# Fitting a nanobody to the surface of RimM

This site on the ribosome maturation factor RimM from *Ligilactobacillus salivarius* poses a mixed chemical problem. Its strands expose methionine, valine, leucine and proline, while the neighbouring loops carry acids and backbone groups that need water or hydrogen-bond partners.

Target sequence: MNYYEVGKIVNTHGIKGELKIISKTDFPEDRFKPGNILYIRDNGKINSYEIKSHRTHKQFEMITFKGLENINLVENLKGKILEISEEQQENLSDGNYYHHQIIGLDVFSEDNNYIGVIKEIMSPGANDVWVVKRKGSSDLLLPAIKDVIKKIDLEQNKVIIELLDGLD

Starting nanobody: QVQLVESGGGLVQAGGSLRLSCAASGFISNIFYTGWYRQAPGKQRELVAAIFDDGLTYYADFVEGRFTISRGNAKNTVYLQMNSLSVEDTAVYYCATIRISSSRRAPLYWGQGTQVTVSS

Computed backbone of the complex, before any changes:
């Protein structure tokens, strides 16, 4: 079974087992979602861990693992690589999220100006296209790439984008 | 850089048809989609239809089955077949492409436009 890197644990945070992660995945909200399984390789052995909580802080993803909510239980994980299985990657290969998680999100610019709502996802090849319905304007077709899709916040039902010149 | 040239516009009676062409040249690798947009005087530019590299198509609701976007055999030309035209279709029609480059930018390129005028 193949495994794929999705992040690196760079430090611990506090005493309750929170880990500071530099993400190596395009859409960390999906990969680090509570309930998901991550794998850590140690001396050729691979161990699985279930995510209990996740939050974003600046450039870091902050996670805890179920049953490891104490610094003494996670201190040895500092410097380790976080991986996902091949099966997990295939289940999310059409994008960083399931389509039902993305359809219906409110779309905002980085300046927090409302743009519209995602009504449809098209999958015409290597990159998905998010179709944004706008009031008073034509639909906007967004390539689902990091240069365009800046942040997804499922809790607030919104996505932040960088609007390219001319896309209006 | 991508250069886009539209052609096929003109004057047509209501109920008639026109076929627009968009010829692409220059750096045409990694084109993600090609779309037709239109702009009537005093209005915002609006998406009409788009075609992706794999042949999937998108149509705005106002098209109502009257227009068909297609790609030529050489794949450097995109057509918009417009049927059952009405006065509301009068606009300048623009061809546009989005490329995905190695820098992960998705630059949008525009043609100069071709006028479509529908008389009653």
């Amino acid at each position: 079974m193949n495994y794929y890197e999705v992040g690196k644990i760079v430090n611990t945070h506090g005493i309750k087992g929170e880990l500071k992660i530099i993400s190596k995945t395009d859409f960390p909200e999906d990969r680090f979602k509570p309930g998901n399984i991550l794998y850590i390789r140690d001396n050729g052995k691979i161990n699985s861990y279930e995510i209990k909580s996740h939050r974003t802080h600046k450039q870091f993803e902050m996670i805890t693992f179920k049953g490891l909510e104490n610094i003494n239980l996670v201190e040895n994980l500092k410097g380790k690589i976080l991986e996902i299985s091949e099966e997990q990657q295939e289940n999310l290969s059409d994008g960083n999220y399931y389509h039902h998680q993305i359809i219906g999100l409110d779309v905002f610019s980085e300046d927090n100006n409302y743009i519209g709502v995602i009504k449809e996802i098209m999958s015409p090849g290597a990159n998905d296209v998010w179709v944004v319905k706008r009031k008073g304007s034509s639909d906007l077709l967004l390539p689902a790439i990091k240069d365009v899709i800046k942040k997804i916040d499922l809790e607030q039902n919104k996505v932040i984008i960088e609007l390219l010149d001319g896309l209006d | 850089q991508v250069q886009l040239v539209e052609s096929g516009g003109g004057l047509v009676q209501a109920g008639g048809s026109l076929r627009l062409s968009c010829a692409a040249s220059g750096f045409i690798s990694n084109i993600f989609y090609t779309g037709w947009y239109r702009q009537a005087p005093g209005k915002q530019r609006e998406l009409v239809a788009a075609i992706f590299d794999d042949g999937l198509t998108y149509y705005a609701d106002f098209v109502e089955g009257r227009f068909t976007i297609s790609r030529g055999n050489a794949k450097n030309t995109v057509y918009l077949q417009m049927n059952s035209l009405s006065v509301e279709d009068t606009a300048v029609y623009y061809c546009a492409t989005i490329r995905i480059s190695s820098s992960r930018r998705a630059p949008l390129y525009w043609g100069q436009g071709t006028q479509v005028t529908v008389s009653s």

Every structure and outcome here is computed, with nothing measured at the bench. Numbering runs sequentially along each chain, without an antibody scheme. All edits are in the binder, and each mutant is compared with the baseline, the best design so far.

## The CDRs around the target's strands

With p.Phe32Ser and p.Ile100Val, the modelled interface holds level and the baseline stays. In CDR1, Phe32 covers target Pro124, Asn127, Val129 and Pro143, whereas serine hydrogen-bonds to Asn127. In CDR3, Val100 keeps target Asn127 and adds Ile145. New hydrogen bonds, including one from binder Tyr33 to the target's Leu141 backbone, may offset the lost ring.

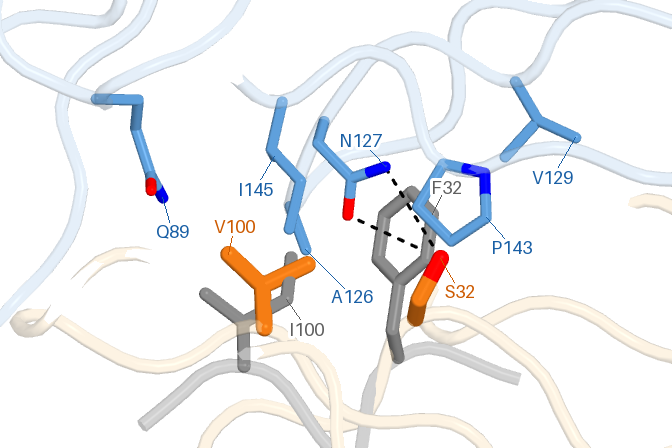
Edits p.Phe32Ser and p.Ile100Val (old side chains gray, new orange) by target Asn127, Val129, Pro143 and Ile145 (blue), with the old binder overlaid on the new pose. Dashes in these pictures mark polar contacts in a single prediction; the text follows the consensus of the predictions, so the two can differ.

Pairing p.Ile100Val with p.Arg104Glu makes the modelled interface deteriorate. Binder Ile100 lies against target Asn127 and Arg104 grazes Asp147, but the mutant cannot be placed reliably. Its contacts therefore offer no explanation.

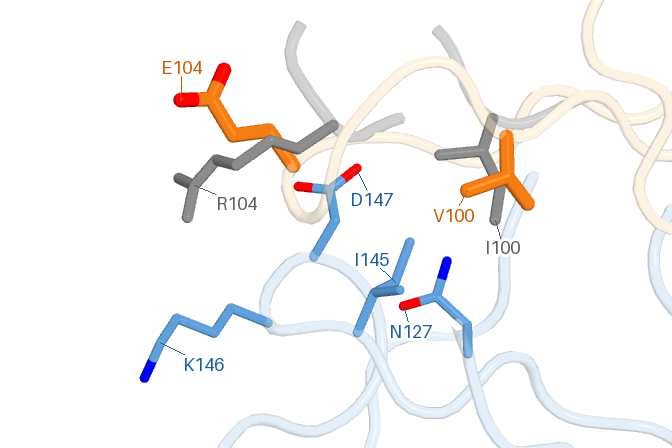
Edits p.Ile100Val and p.Arg104Glu near target Asn127, Ile145 and Asp147.

On combining p.Phe52Tyr with p.Arg104Glu, the modelled interface deteriorates sharply. Phe52 in CDR2 sits on target Met122, Pro124 and Val129, and the mutant has no dependable pose. A hydroxyl may be unwelcome on that nonpolar patch, though the charge reversal could contribute.

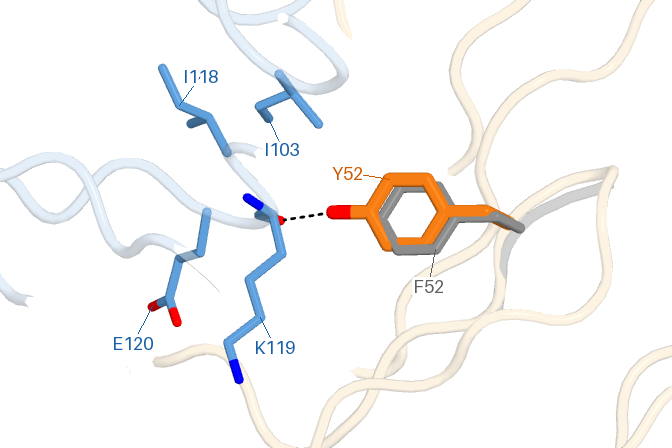
Overlay of p.Phe52Tyr near target Ile103, Ile118, Lys119 and Glu120.

The edits p.Phe32Arg and p.Arg104Gln leave the modelled interface much the same and are not kept. Arg32 trades ring packing for hydrogen bonds to the target backbone at Pro124 and Asn127, and Gln104's backbone bonds to target Asp147. The binder shifts, and its Gln44 releases target Ser137, so gains and losses perhaps cancel.

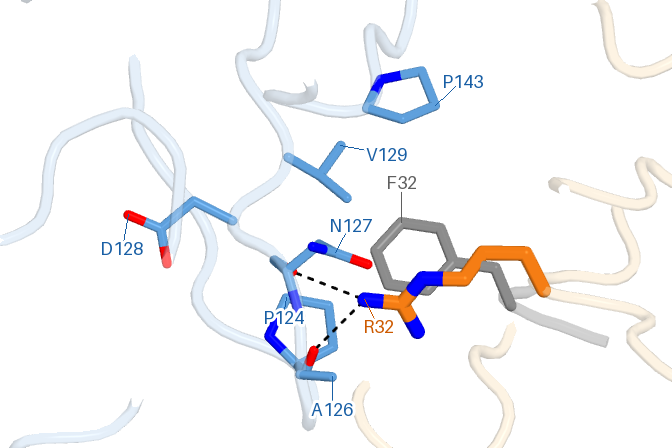
Edit p.Phe32Arg beside target Pro124, Asn127, Val129 and Pro143.

With p.Tyr33Ile, p.Tyr58Asn and p.Ala106Ile, the modelled interface deteriorates severely, leaving no trustworthy pose. Both binder tyrosines ordinarily touch target Leu141. Tyr58 also covers target Met122 and hydrogen-bonds to Asp139, whereas Ala106 only skims the surface. Lost aromatic packing is a plausible cause.

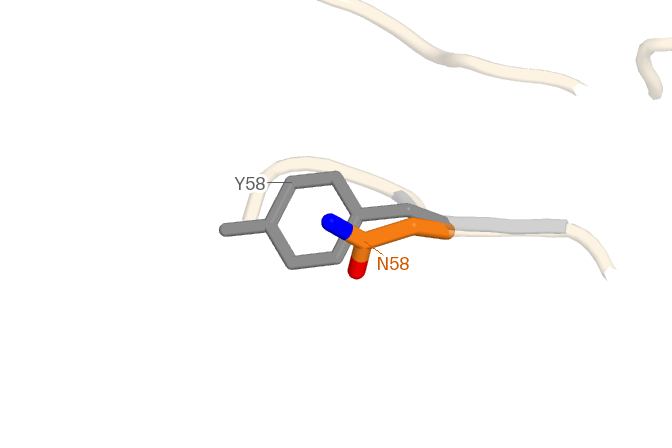
Overlay of p.Tyr58Asn, with no target residue within drawing range.

## CDR3 and the target's C-terminal loop

Given p.Ile100Val, p.Arg104Glu and p.Leu108Val, the modelled interface improves, and all three enter the baseline. The pose shifts: binder position 100 moves from target Asn127 to Pro143, Glu104 has no stable partner, and position 108 keeps target Gly166 but leaves Leu167. The first two edits were unfavourable as a pair, so Val108 makes the difference in this background, perhaps because a shorter side chain lets CDR3 settle differently.

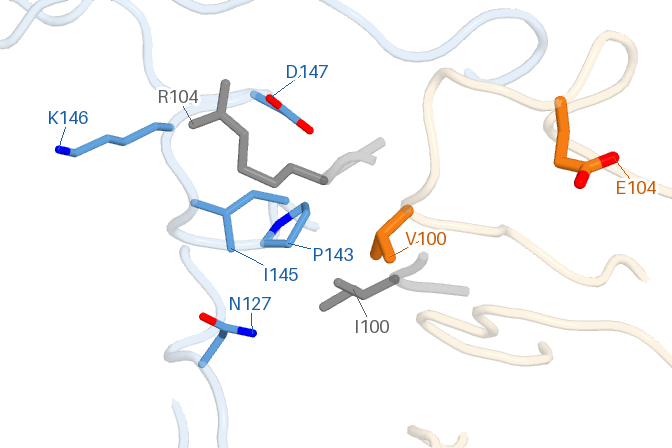
Edits p.Ile100Val and p.Arg104Glu near target Asn127, Pro143 and Asp147.

Adding p.Phe32Leu and p.Ile98Phe leaves the modelled interface essentially unchanged, and neither is retained. Leu32 keeps target Val129 and Pro143 but loses Leu141 and Leu142. Binder position 98, previously brushing target Leu167, now rests on Pro143 and Leu164. Nonpolar contact seems merely redistributed.

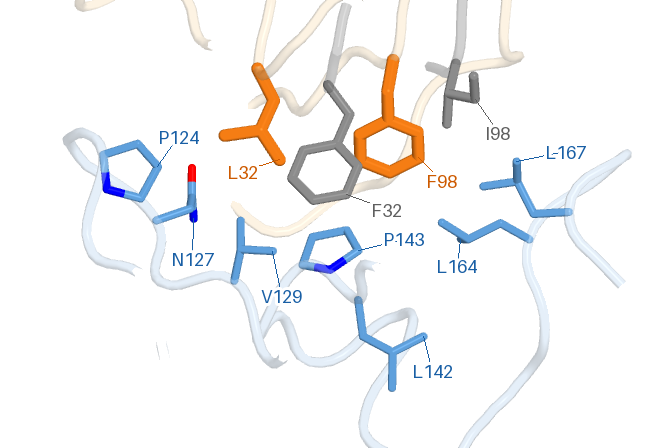
Edits p.Phe32Leu and p.Ile98Phe by target Val129, Pro143 and Leu164.

## The CDR loops and the rim of the site

After p.Phe32Ser and p.Leu56Ser, the modelled interface is comparable, so the baseline stands. In a shifted pose, Ser32 retains target Pro143 and hydrogen-bonds to Asn127, while binder position 56 gives up Met122 and only grazes Pro124. Binder Tyr33 again bonds to the target's Leu141 backbone, possibly compensating.

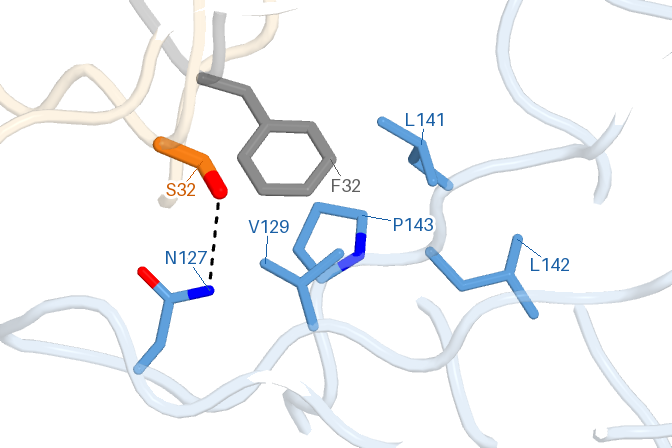
Edit p.Phe32Ser beside target Asn127, Val129, Leu141 and Pro143.

With p.Ile28Thr and p.Asp54Asn, the modelled interface improves, and both carry forward. Ile28 had no steady partner, but Thr28 meets target Lys24 and Thr25 and bonds to the Lys24 backbone. Where Asp54 skimmed target Gly125, Asn54 lies on Pro124 and bonds to its backbone. Both new side chains can donate hydrogen bonds to carbonyls, so either may be responsible.

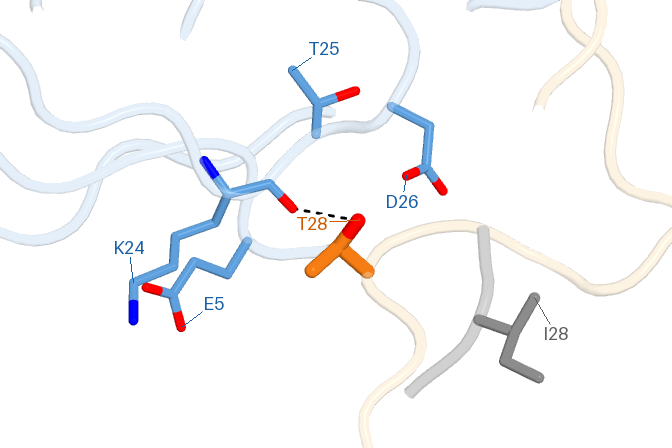
Overlay of p.Ile28Thr near target Lys24, Thr25 and Asp26.

The combination p.Thr28His, p.Ala106Asn and p.Val108Phe makes the modelled interface deteriorate. His28 loses target Lys24 and Thr25, Asn106 adds Asp165, and Phe108 exchanges Asp165 for Gly166. The binder moves, drawing its Phe32 off target Pro124 and Asn127. Extra bulk may disturb the seating.

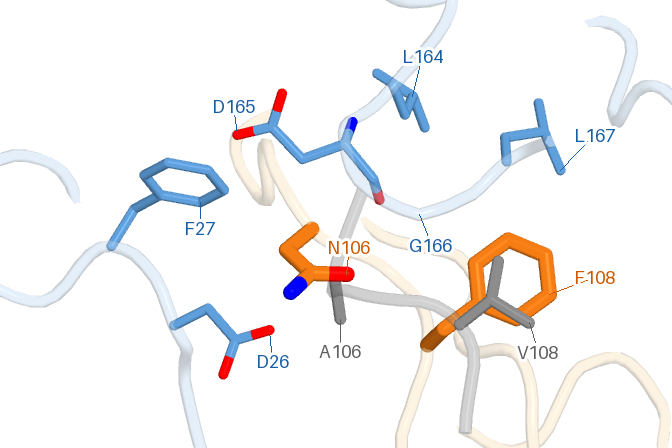
Edits p.Ala106Asn and p.Val108Phe by target Phe27, Asp165, Gly166 and Leu167.

Under p.Asn30Gly and p.Phe32Ser, the modelled interface deteriorates. Binder position 30 lets go of target Tyr4, and Ser32 hardly reaches the patch the ring covered. The pose shifts, breaking binder Gln44's bond to target Ser137. Serine was tolerated earlier, which casts suspicion on the flexible glycine or the combination.

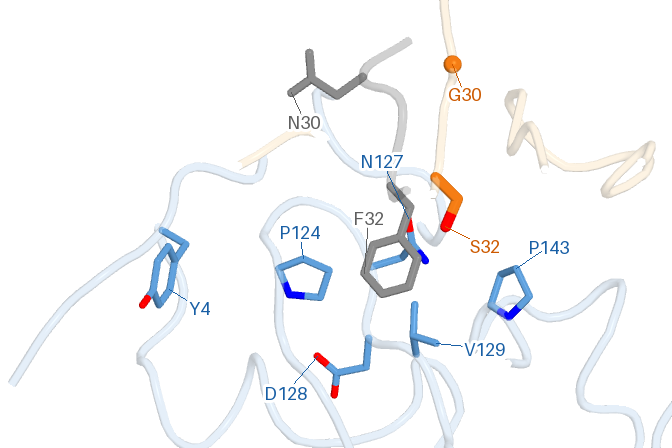
Edits p.Phe32Ser and p.Asn30Gly near target Tyr4, Asn127 and Pro143.

When p.Leu56Ser accompanies p.Ser101Thr, the modelled interface deteriorates. Leu56 covers target Met122 and Pro124, but serine scarcely reaches Pro124. Binder position 101 loses target Phe27 and a hydrogen bond to Asp30 as the pose changes. Ser56 appeared in a neutral mutant before, so it cannot simply take the blame.

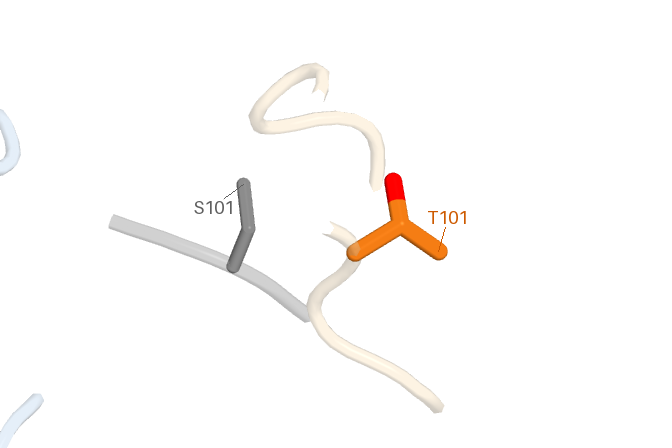
Overlay of p.Ser101Thr, with no target residue near enough to draw.

For p.Thr28His with p.Ala50Arg, the modelled interface deteriorates greatly, and no credible pose emerges. In the baseline, binder Thr28 bonds to the target's Lys24 backbone and Ala50 just reaches Leu141. A long, charged arginine may not fit beside that leucine, although His28 has now appeared in two unfavourable mutants.

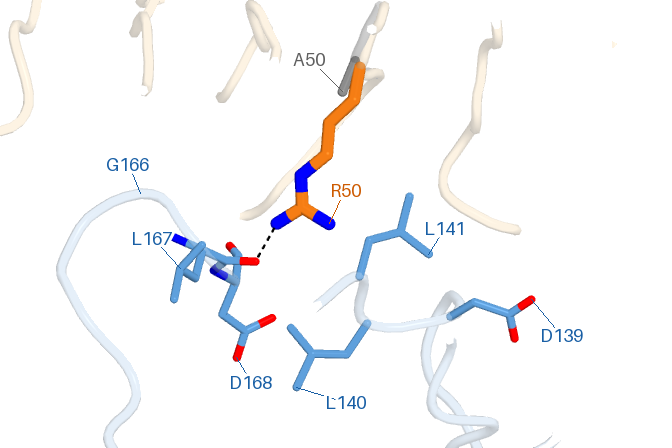
Overlay of p.Ala50Arg near target Asp139, Leu141 and Leu167.

## The binder's aromatic positions and CDR3

Introducing p.Ser29Met and p.Tyr33Ile leaves the modelled interface about even, and the baseline is retained. Met29 loses target Phe27, while Ile33 leaves Leu141 and brushes Val129 and Pro143. The shifted binder gains contacts from Asn30 to target Asp26 and from Ile98 to target Leu164, which may make the tyrosine dispensable here.

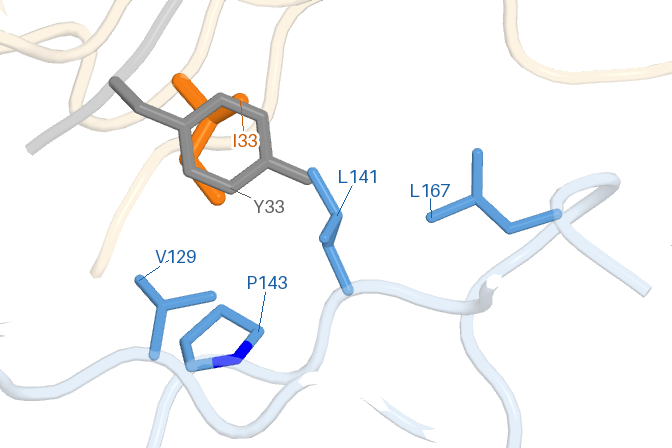
Edit p.Tyr33Ile beside target Val129, Leu141 and Pro143.

With p.Phe52Leu, p.Asn54Tyr and p.Ser101Tyr, the modelled interface deteriorates. Leu52 keeps the ring's partners despite a changed pose. Tyr54 still touches target Pro124 but lacks the backbone bond, and Tyr101 loses target Phe27 and Asp30. These losses make the tyrosines the likelier cause.

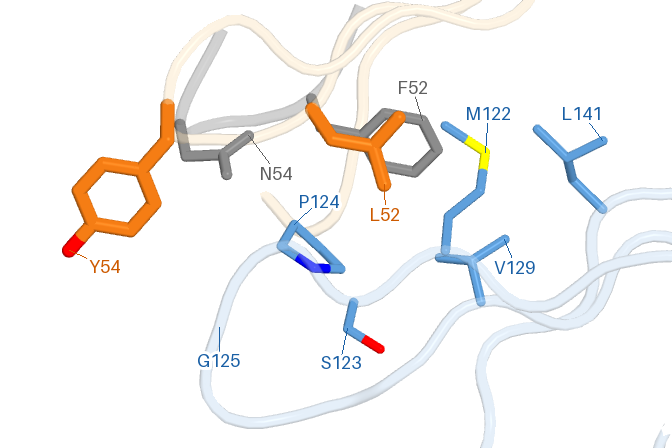
Edits p.Phe52Leu and p.Asn54Tyr by target Met122, Pro124 and Val129.

Following p.Phe32Ser and p.Pro107Ser, the modelled interface improves slightly, and both join the baseline. Ser32 only skims the ring's former patch, and position 107 loses a faint contact with target Asp165. Binder Tyr33 gains its bond to the target's Leu141 backbone, while contacts with target Lys24, Asp26 and Phe27 disappear. The contacts do not readily explain this small gain.

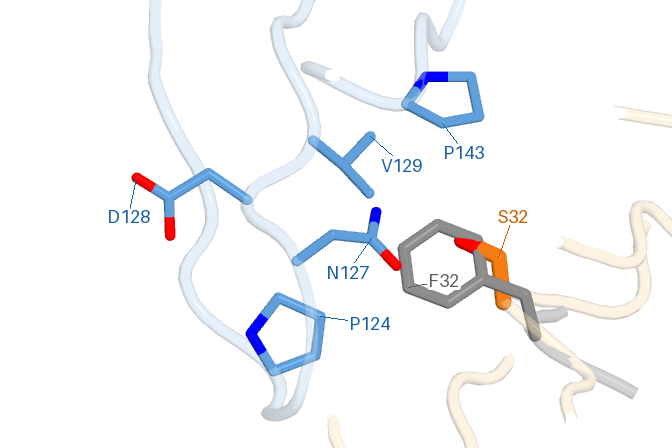
Edit p.Phe32Ser beside target Pro124, Asn127, Val129 and Pro143.

Together, p.Tyr58Asn and p.Glu104Tyr make the modelled interface deteriorate steeply. Binder Tyr58 had spanned target Met122, Asp139 and Leu141, and Glu104 had bonded to the target's Lys146 backbone. The mutant's placement is uncertain. Both mutants containing Asn58 fare very poorly, suggesting that the ring matters, though neither isolates it.

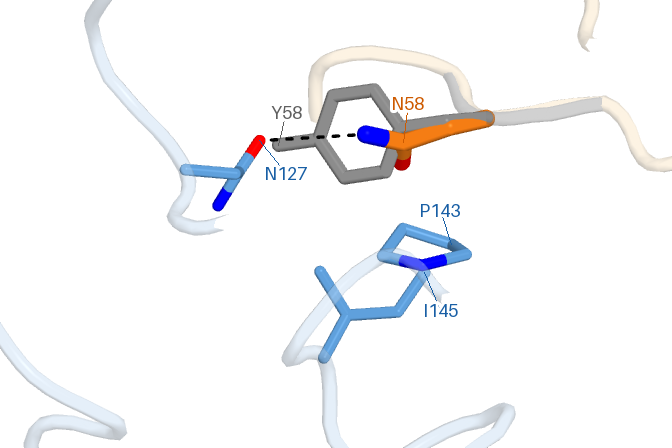
Overlay of p.Tyr58Asn near target Asn127, Pro143 and Ile145.

With p.Ser32Phe and p.Glu104Asp, the modelled interface holds steady, and neither is adopted. The restored ring covers target Asn127, Val129 and Pro143, and Asp104 bonds to the target backbone at Leu92 instead of Lys146. Binder Tyr33 loses its backbone bond and Tyr58 leaves target Met122, apparently an even trade.

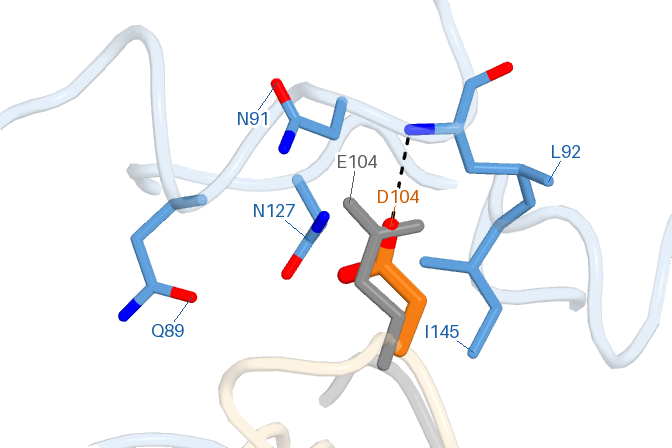
Overlay of p.Glu104Asp near target Asn91, Leu92 and Ile145.

## The interface as a whole

The best design carries p.Ile28Thr, p.Phe32Ser, p.Asp54Asn, p.Ile100Val, p.Arg104Glu, p.Pro107Ser and p.Leu108Val. Its modelled interface is far better than the starting one and is predicted with moderate confidence.

Final nanobody: QVQLVESGGGLVQAGGSLRLSCAASGFTSNISYTGWYRQAPGKQRELVAAIFDNGLTYYADFVEGRFTISRGNAKNTVYLQMNSLSVEDTAVYYCATIRVSSSERASVYWGQGTQVTVSS

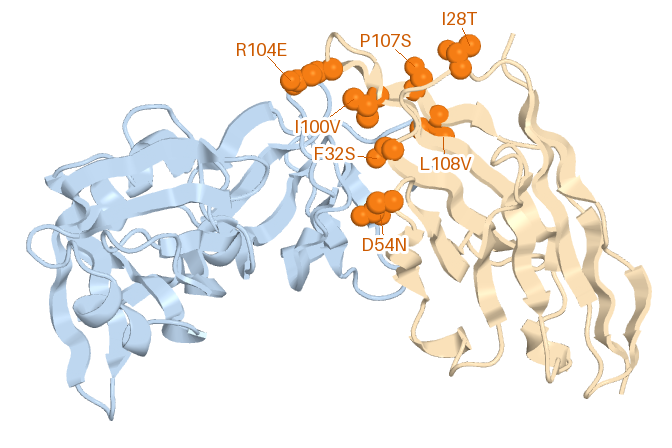
The final complex, with the target pale blue, the binder pale orange and side chains that differ from the start as orange spheres.

The predictions favor a largely aromatic cover over target Met122, Pro124, Val129 and Leu141. Binder Phe52 and Tyr58 supply it, helped by Leu56 and the more replaceable Tyr33. A second nonpolar group, binder Tyr37, Ile98, Ala106, Val108 and Trp110, meets the target loop from Leu164 to Leu167, while Val100 rests on target Pro143 and Ile145. Compact valine at position 108 has the most direct support.

Around these patches, the models favor hydrogen bonds: binder Asn54, Tyr33 and Glu104 to the target backbone at Pro124, Leu141 and Lys146, and binder Gln44 and Tyr58 to target Ser137 and Asp139. Binder position 32 accepts varied side chains, and Thr28's packing against target Lys24 appears dispensable.

With the caution that these edits came in combinations, the predictions argue against shrinking binder Tyr58 to asparagine, adding a hydroxyl at 52, placing arginine at 50, or putting bulkier residues at 54, 101, 106 and 108.